The target is a BFN domain-containing protein from Chitinophaga, possibly just one domain of it: MSVFSITLESLSIITYKAYNPVEEKEDYSGELRVAAIIRVSAASKKVAVVIKAEGYIRTGKGTQMIPVGYIETLTEFLTETGTANVKAGRKPVALTAEMENYLIGIAYNSTRGLLCERGRNDLMGAIVLPLVAPEKIVREVLQDT

The starting design was a 78-residue minibinder: DEDFLDDDSDRYRAFLEFLLRFLGARALRRFLARMLRGEGSAPFFEFRRRPGRRPVARAVEVSPEEIEEFLDDYDAAR

Predicted complex (target, then binder):
């Protein structure tokens, strides 16, 4: 029976921008757009999850959305690919859907915290990422060669 | 039905463009295929700021029928 072991190695902000297009006390509505990239590197035994969240608002009677800000984060995991017998067979590390969702959940929840603190003085940081099942976050999975 | 807002159509288009920009065409096609098969809903996150309160965001579920209507409108506009 092979066993995967996962260690959280690092968490960082790749990019953060805030535009603050309106005053904090104004009444407005808008939306967030969120997605993830999972990069799997079998050679280095790493999995990296990038979360990107972009915020937009509507002001006045216009239909155009204008940006409030965005954040892009990187969460890195070290993986252990199982027993010696599994490594001797040399199958690439493959993430199950359950593992993908687990890692995305960690990265998304971590992004919620990073956004709140990094953007504590911005309209972008006042937006609290909602609770959402990780499987609903659209993702792309990339394999390093 | 006449209250089917332009906001909803623009929101779907903007989300799909975001997916294309960030994830690429392959991921976008997979997302659309899943939605058209009724195998899930995209979490459109909307929020509202009211005076004296922090913005609260929530996921919005979108039915496959709404996605099909958007795609039909999008194809007709091309």
């Amino acid at each position: 029976m092979s066993v995967f072991s996962i260690t959280l190695e690092s968490l960082s902000i790749i990019t953060y921008k805030a535009y603050n297009p309106v005053e904090e006390k104004e009444d407005y509505s808008g939306e967030l757009r969120v997605a993830a990239i999972i990069r799997v590197s079998a050679a280095s035994k790493k999995v990296a999850v990038v979360i990107k969240a972009e915020g937009y608002i509507r002001t006045g009677k216009g239909t155009q959305m204008i940006p409030v800000g965005y954040i892009e984060t990187l969460t890195e995991f070290l993986t252990e690919t199982g027993t010696a017998n599994v490594k001797a067979g040399r199958k690439p590390v493959a993430l199950t859907a359950e593992m993908e969702n687990y890692l995305i959940g960690i990265a998304y929840n971590s992004t919620r915290g990073l956004l709140c603190e990094r953007g504590r003085n911005d309209l972008m940081g006042a937006i609290v990422l909602p609770l959402v099942a990780p499987e609903k976050i659209v993702r792309e999975v990339l394999q390093d060669t | 039905d006449e209250d089917f807002l332009d906001d909803d159509s623009d929101r779907y288009r903007a989300f799909l463009e975001f997916l294309l920009r960030f994830l690429g065409a392959r991921a976008l096609r997979r997302f659309l295929a899943r939605m058209l098969r009724g195998e899930g809903s995209a979490p459109f996150f909307e929020f509202r700021r009211r005076p004296g309160r922090r913005p609260v965001a929530r996921a919005v579920e979108v039915s496959p029928e709404e996605i099909e209507e958007f795609l039909d409108d999008y194809d007709a506009a091309r």

The site had two parts. The binder's helices covered target strand residues R33 to I37, K52 and E54, along with V138 to E140. Its first strand paired with the target's backbone from Y28 to L32, beside a largely nonpolar target loop, A126 to V132. Every structure and binding effect described here was predicted by computation, not measured. Residues belong to the binder unless marked as the target's.

The first design made the changes F22L, R26H and F45E. F22 had rested on target A35 to I37, V50 and K52, R26 had paired with target E140, and F45 had covered target L32, V34, P130 and V132. The variant was predicted to bind far less tightly than the starting design. No reliable placement emerged. A charge in F45's greasy patch may have hurt, but the changes cannot be separated.

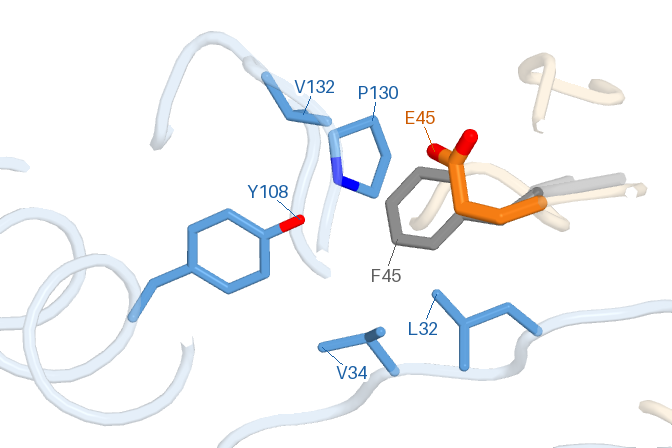
F45E near target L32, V34, P130 and V132, with the old side chain gray, the new one orange and target residues blue. Here and below, any dashes link polar atoms that lie close in one sampled model; the description keeps to bonds found in a majority of the models.

Next came D6I, F45V and P51K. D6 had no stable partner, F45 occupied that greasy patch, and P51 touched target D27. The model said the interface strengthened, and this design became the incumbent. V45 kept the backbone hydrogen bond to target L32 and still touched target P130, K51 made a backbone hydrogen bond to target D27, and I6 stayed free. Position 45 apparently did not need a ring.

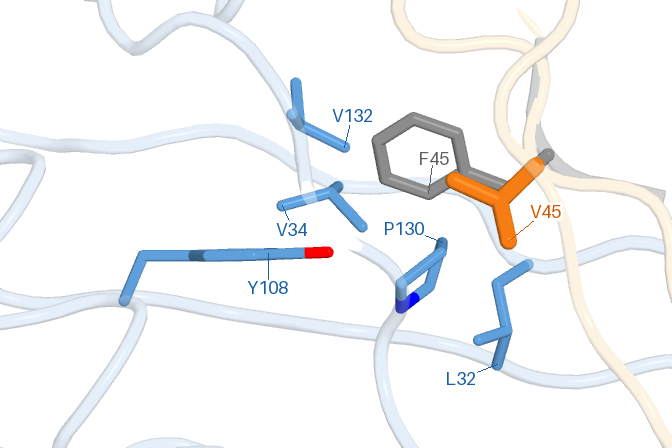
F45V near target L32, V34, P130 and V132.

F18H, E46S and A59S followed. F18 had spanned target R33 to A35, K52 and E54, while E46 and A59 only grazed the target. The prediction was a large loss in affinity. H18 hydrogen-bonded to target E54 but no longer reached target V34, A35 or K52, suggesting that a polar bond could not replace broad nonpolar cover.

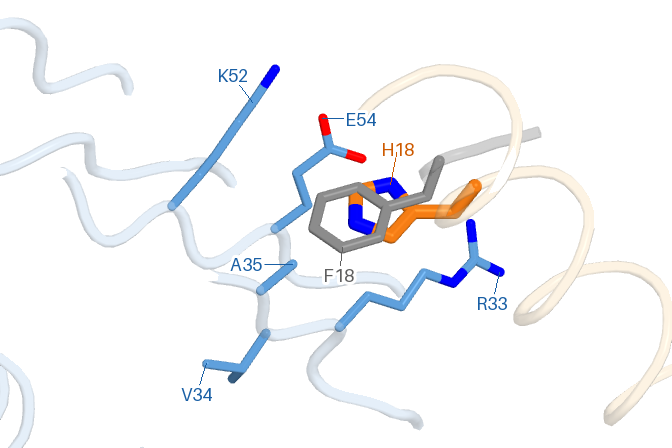
F18H near target R33, V34, A35, K52 and E54.

Another design combined F18K, L23M and P55Y. Beside F18's patch, L23 had nestled among target A35, I37 and V138 to E140, and elsewhere P55 touched target A126. Against the incumbent, computed affinity fell sharply. The complex was too uncertain to yield contacts, though a lysine near target R33 and K52 could have been repelled.

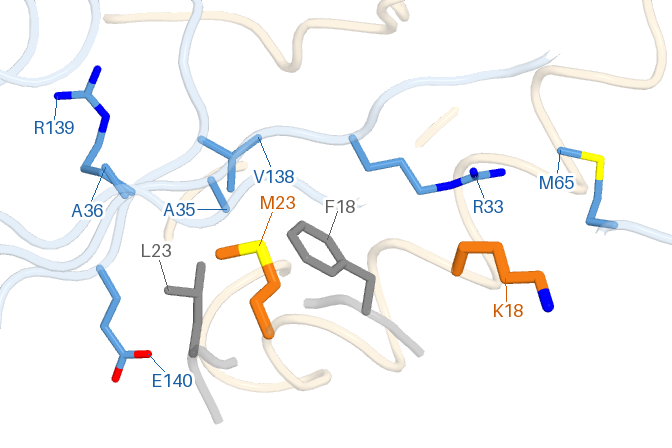
L23M and F18K near target R33, A35 and V138 to E140.

F18Y, R26K and R30D altered the same ring and the arginines that formed salt bridges with target E140. Predicted binding deteriorated greatly. Y18 retained only target R33 and E54, and neither K26 nor D30 held a contact. The added hydroxyl may have fitted poorly, and an acid at position 30 would be expected to repel target E140.

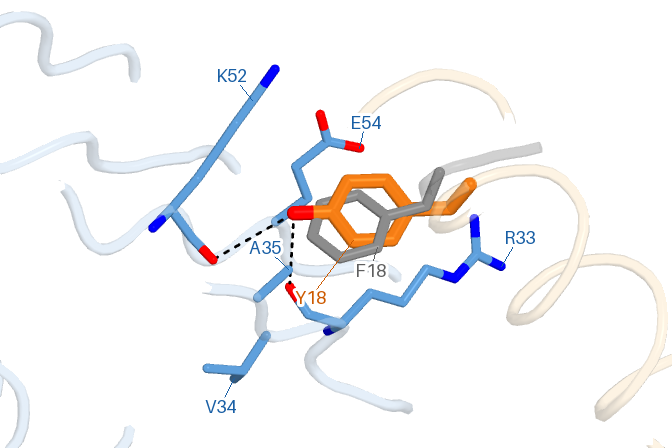
F18Y near target R33, V34, A35, K52 and E54.

Then came L19A, F47V and R48F. L19 had touched target V138, and R48 target S29. F47 had lain against target Y28, G30 to L32, I57 and I127, its backbone bonded to target G30. This variant was predicted to bind far more tightly and became the incumbent. The binder shifted: F48 took over that backbone bond and most of F47's partners, V47 and A19 merely brushed the target, and V45 gave up its bond to target L32. F31 also gained target I137 and R139. The strand seems to have slipped by one residue, keeping a phenylalanine in the same pocket and perhaps seating the helices better.

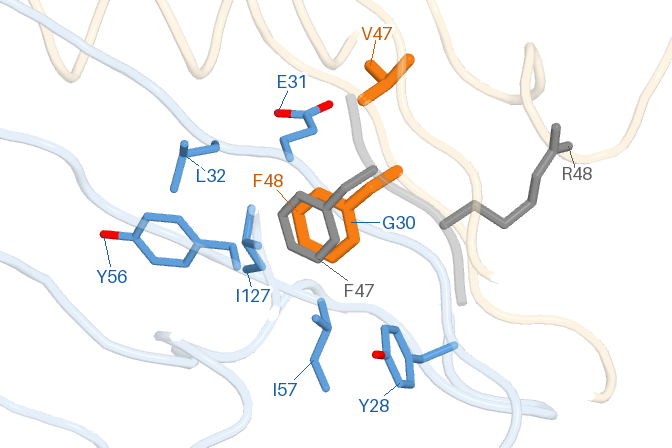
R48F and F47V near target Y28, G30, I57 and I127.

R11A, F22L and P55L were made on that background. R11 had formed a salt bridge with target E31, F22 had covered target A35 to I37 and K52, and P55 now lacked a steady partner. The modelled interface strengthened, and all three changes were carried forward. L55 reached target A126, while L22 kept only target K52 and A11 scarcely met target E31. The new nonpolar contact may have helped, but with so much given up, the contacts do not fully explain the gain.

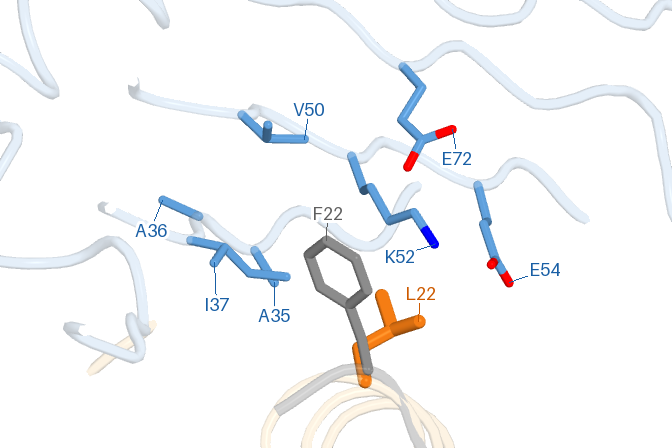
F22L near target A35, A36, I37 and K52.

The next design carried E46D, R49L and A59E. E46 by now held the backbone bond to target L32 and touched target P130, R49 lay on target S29, and A59 skimmed target P130 and V132. The computation pointed to a loss in affinity. D46 and L49 preserved their contacts, but E59 had none, and the contacts of A42 with target K136, F44 with target Y108 and L55 with target A126 disappeared. An added acid beside the nonpolar loop may have disturbed the fit.

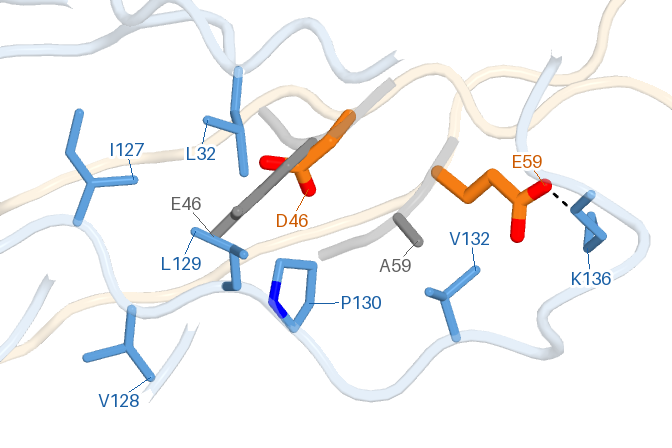
E46D and A59E near target L32, P130 and V132.

A14P, F18Q and E46L came next. A14 had lightly touched target E31 and R33, F18 had covered target R33 to A35 and E54, and E46 had sat on target L32 and P130. Relative to the incumbent, predicted affinity dropped steeply. No dependable complex was found. Proline could have disrupted the first helix, and glutamine removed its aromatic contact, so L46 cannot be judged alone.

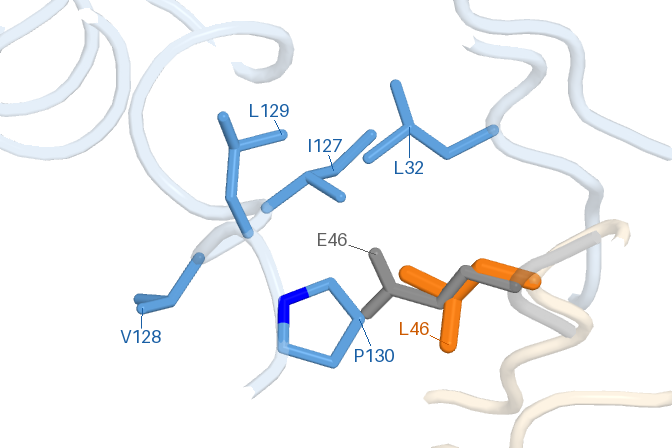
E46L near target L32 and I127 to P130.

S9P, L22F and E46F replaced a free loop serine, the leucine on target K52 and the glutamate on target L32 and P130. Modelled binding deteriorated markedly. F22 regained target A35 to I37, and F46 spread onto target V34, Y108 and V132, yet F44 lost target V34 and Y108. The ring at 46 probably competed with its neighbour, a reminder that new contacts can displace existing ones.

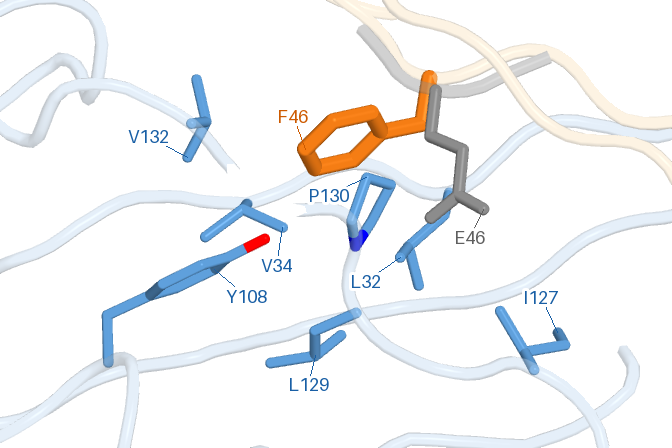
E46F near target L32, V34, Y108, P130 and V132.

Another design introduced L23F, V45I and F48I. L23 had lain among target A35, I37 and V138 to E140, V45 had been peripheral, and F48 had covered target Y28 to E31, I57 and I127. The variant was expected to bind far less tightly than the incumbent. F23 added target A36 and I45 met target E31, but I48 touched only target G30 and I127. Although its backbone bond survived, isoleucine probably underfilled the pocket.

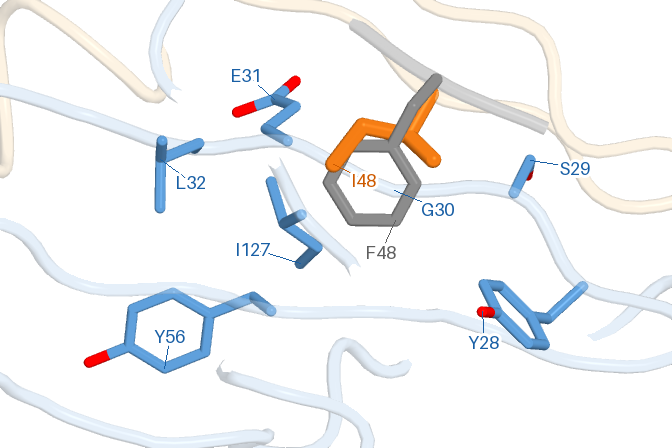
F48I near target Y28 to L32 and I127.

F48I was also combined with A19G and R34D. Away from F48's pocket, A19 had grazed target V138, and R34 had formed a salt bridge with target E100 while lying near target R139. The model indicated a much weaker interface and could not place the binder reliably. Glycine may have loosened the helix and aspartate repelled target E100, compounding the loss of the ring.

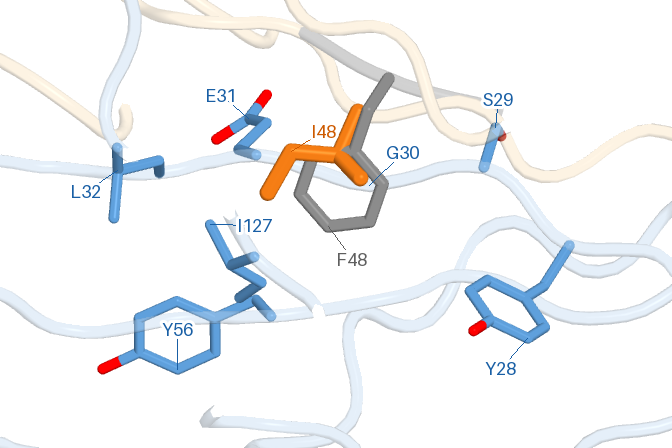
F48I beside target Y28, G30, Y56 and I127.

L23N, V45R and G52K followed. L23 had bridged target A35, I37 and V138 to E140, V45 had skimmed target E31 to R33, and G52's backbone had bonded to target D27. The forecast was a large loss in affinity, with no trustworthy bound arrangement. Asparagine plausibly suited that largely nonpolar hollow poorly, though either new positive charge could have contributed.

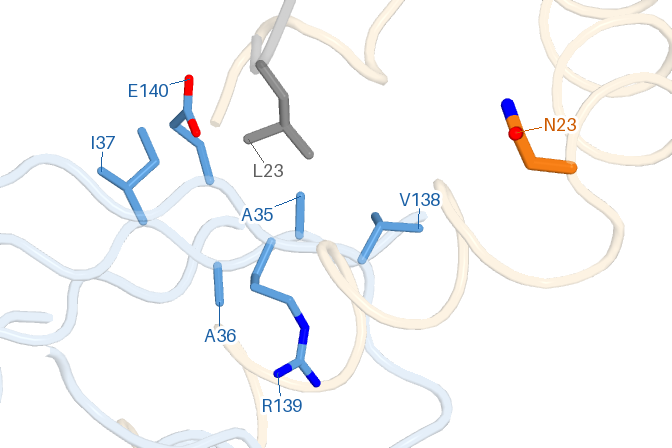
L23N, overlaid on the earlier design's pose, near target A35 to I37 and V138 to E140.

Next were A27L, F31V and E46D. A27 had touched target E140, F31 target I137 to R139, and E46 target L32 and P130. With the incumbent as baseline, computed affinity was much lower. L27 and D46 kept their partners, but V31 made no lasting contact, and L23 lost target A35. Valine was probably too short to stand in for the ring.

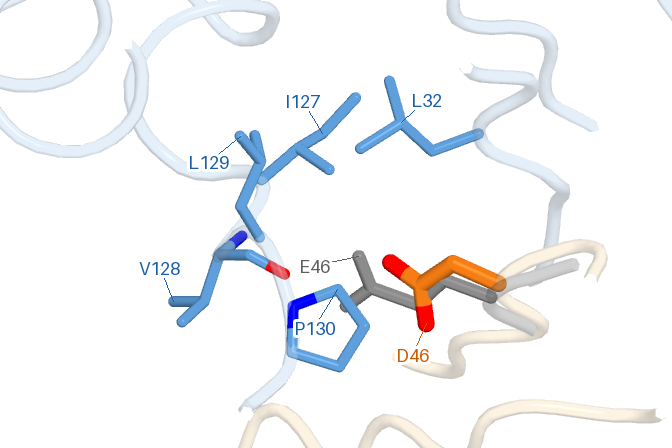
E46D near target L32 and I127 to P130.

R30F, S41T and E61K changed residues facing charged partners. R30 had paired with target E140 and E61 with target K136, while S41 had rested on target E135. Predicted binding deteriorated severely. F30 and K61 found no stable contacts, and T41 only brushed the target. The lost salt bridges are a likely cause, perhaps worsened by K61 repelling target K136.

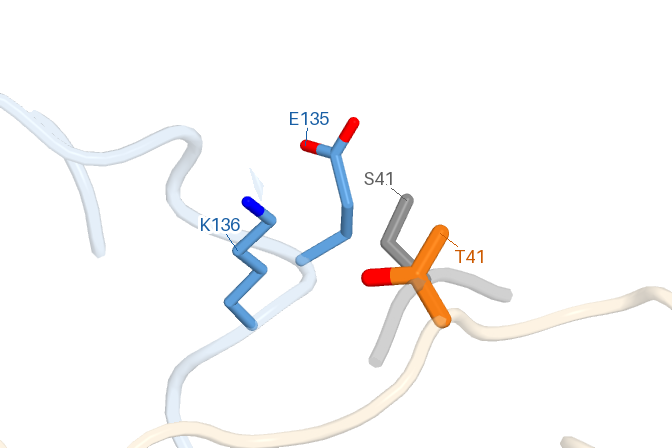
S41T near target E135 and K136.

A42S, V45A and E46R were tried together. A42's backbone had bonded to target K136, V45 had made only glancing contact, and E46 had paired with target L32. This variant was predicted to bind far less tightly. R46 kept the pairing and added a hydrogen bond to the backbone of target V128, but S42 lost its bond, F44 lost target Y108 and L55 lost target A126. The new bond apparently could not offset the loosening around it.

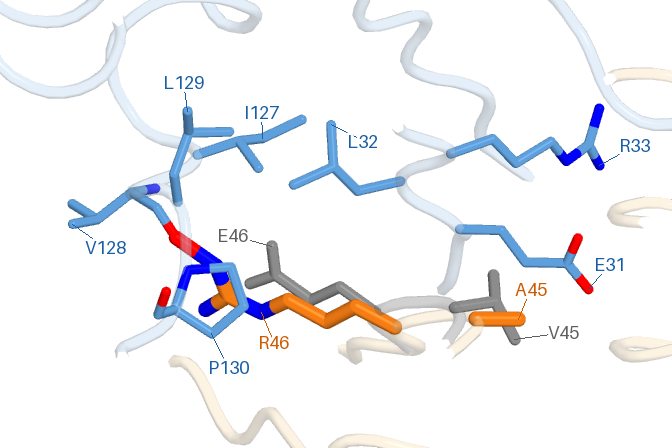
E46R and V45A near target E31 to R33 and I127 to P130.

The best design overall carried D6I, R11A, L19A, F22L, F45V, F47V, R48F, P51K and P55L, and was predicted to bind far better than the start, with a confidently modelled interface: DEDFLIDDSDAYRAFLEFALRLLGARALRRFLARMLRGEGSAPFVEVFRRKGRRLVARAVEVSPEEIEEFLDDYDAAR

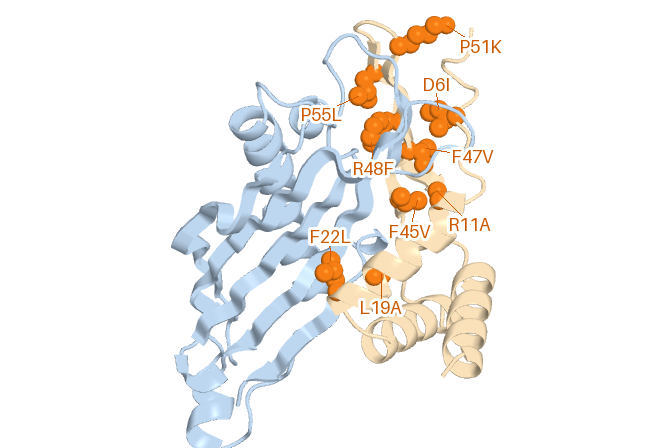
The final complex, with the target pale blue, the binder pale orange and side chains that differ from the start as orange spheres.

Because changes always came in groups, the preferences of single positions are inferences. The predictions favor a binder strand whose residues 46, 48 and 50 pair with the backbone of target L32, G30 and Y28. That strand seems to need phenylalanine at 48, against target Y28, I57 and I127, and room for F44 against target V34 and Y108. Every design that replaced E46 fared worse, even when its backbone bond survived.

On the helices, the predictions favor phenylalanine at 18 and 31 and leucine at 23, covering the target from R33 to I37 and from I137 to E140. Around these they favor complementary charges: R21 for target E54, R30 for target E140, R34 for target E100 and E61 for target K136. They argue against making those nonpolar anchors smaller or more polar, reversing those charges, or adding bulk where a neighbour already fills the space.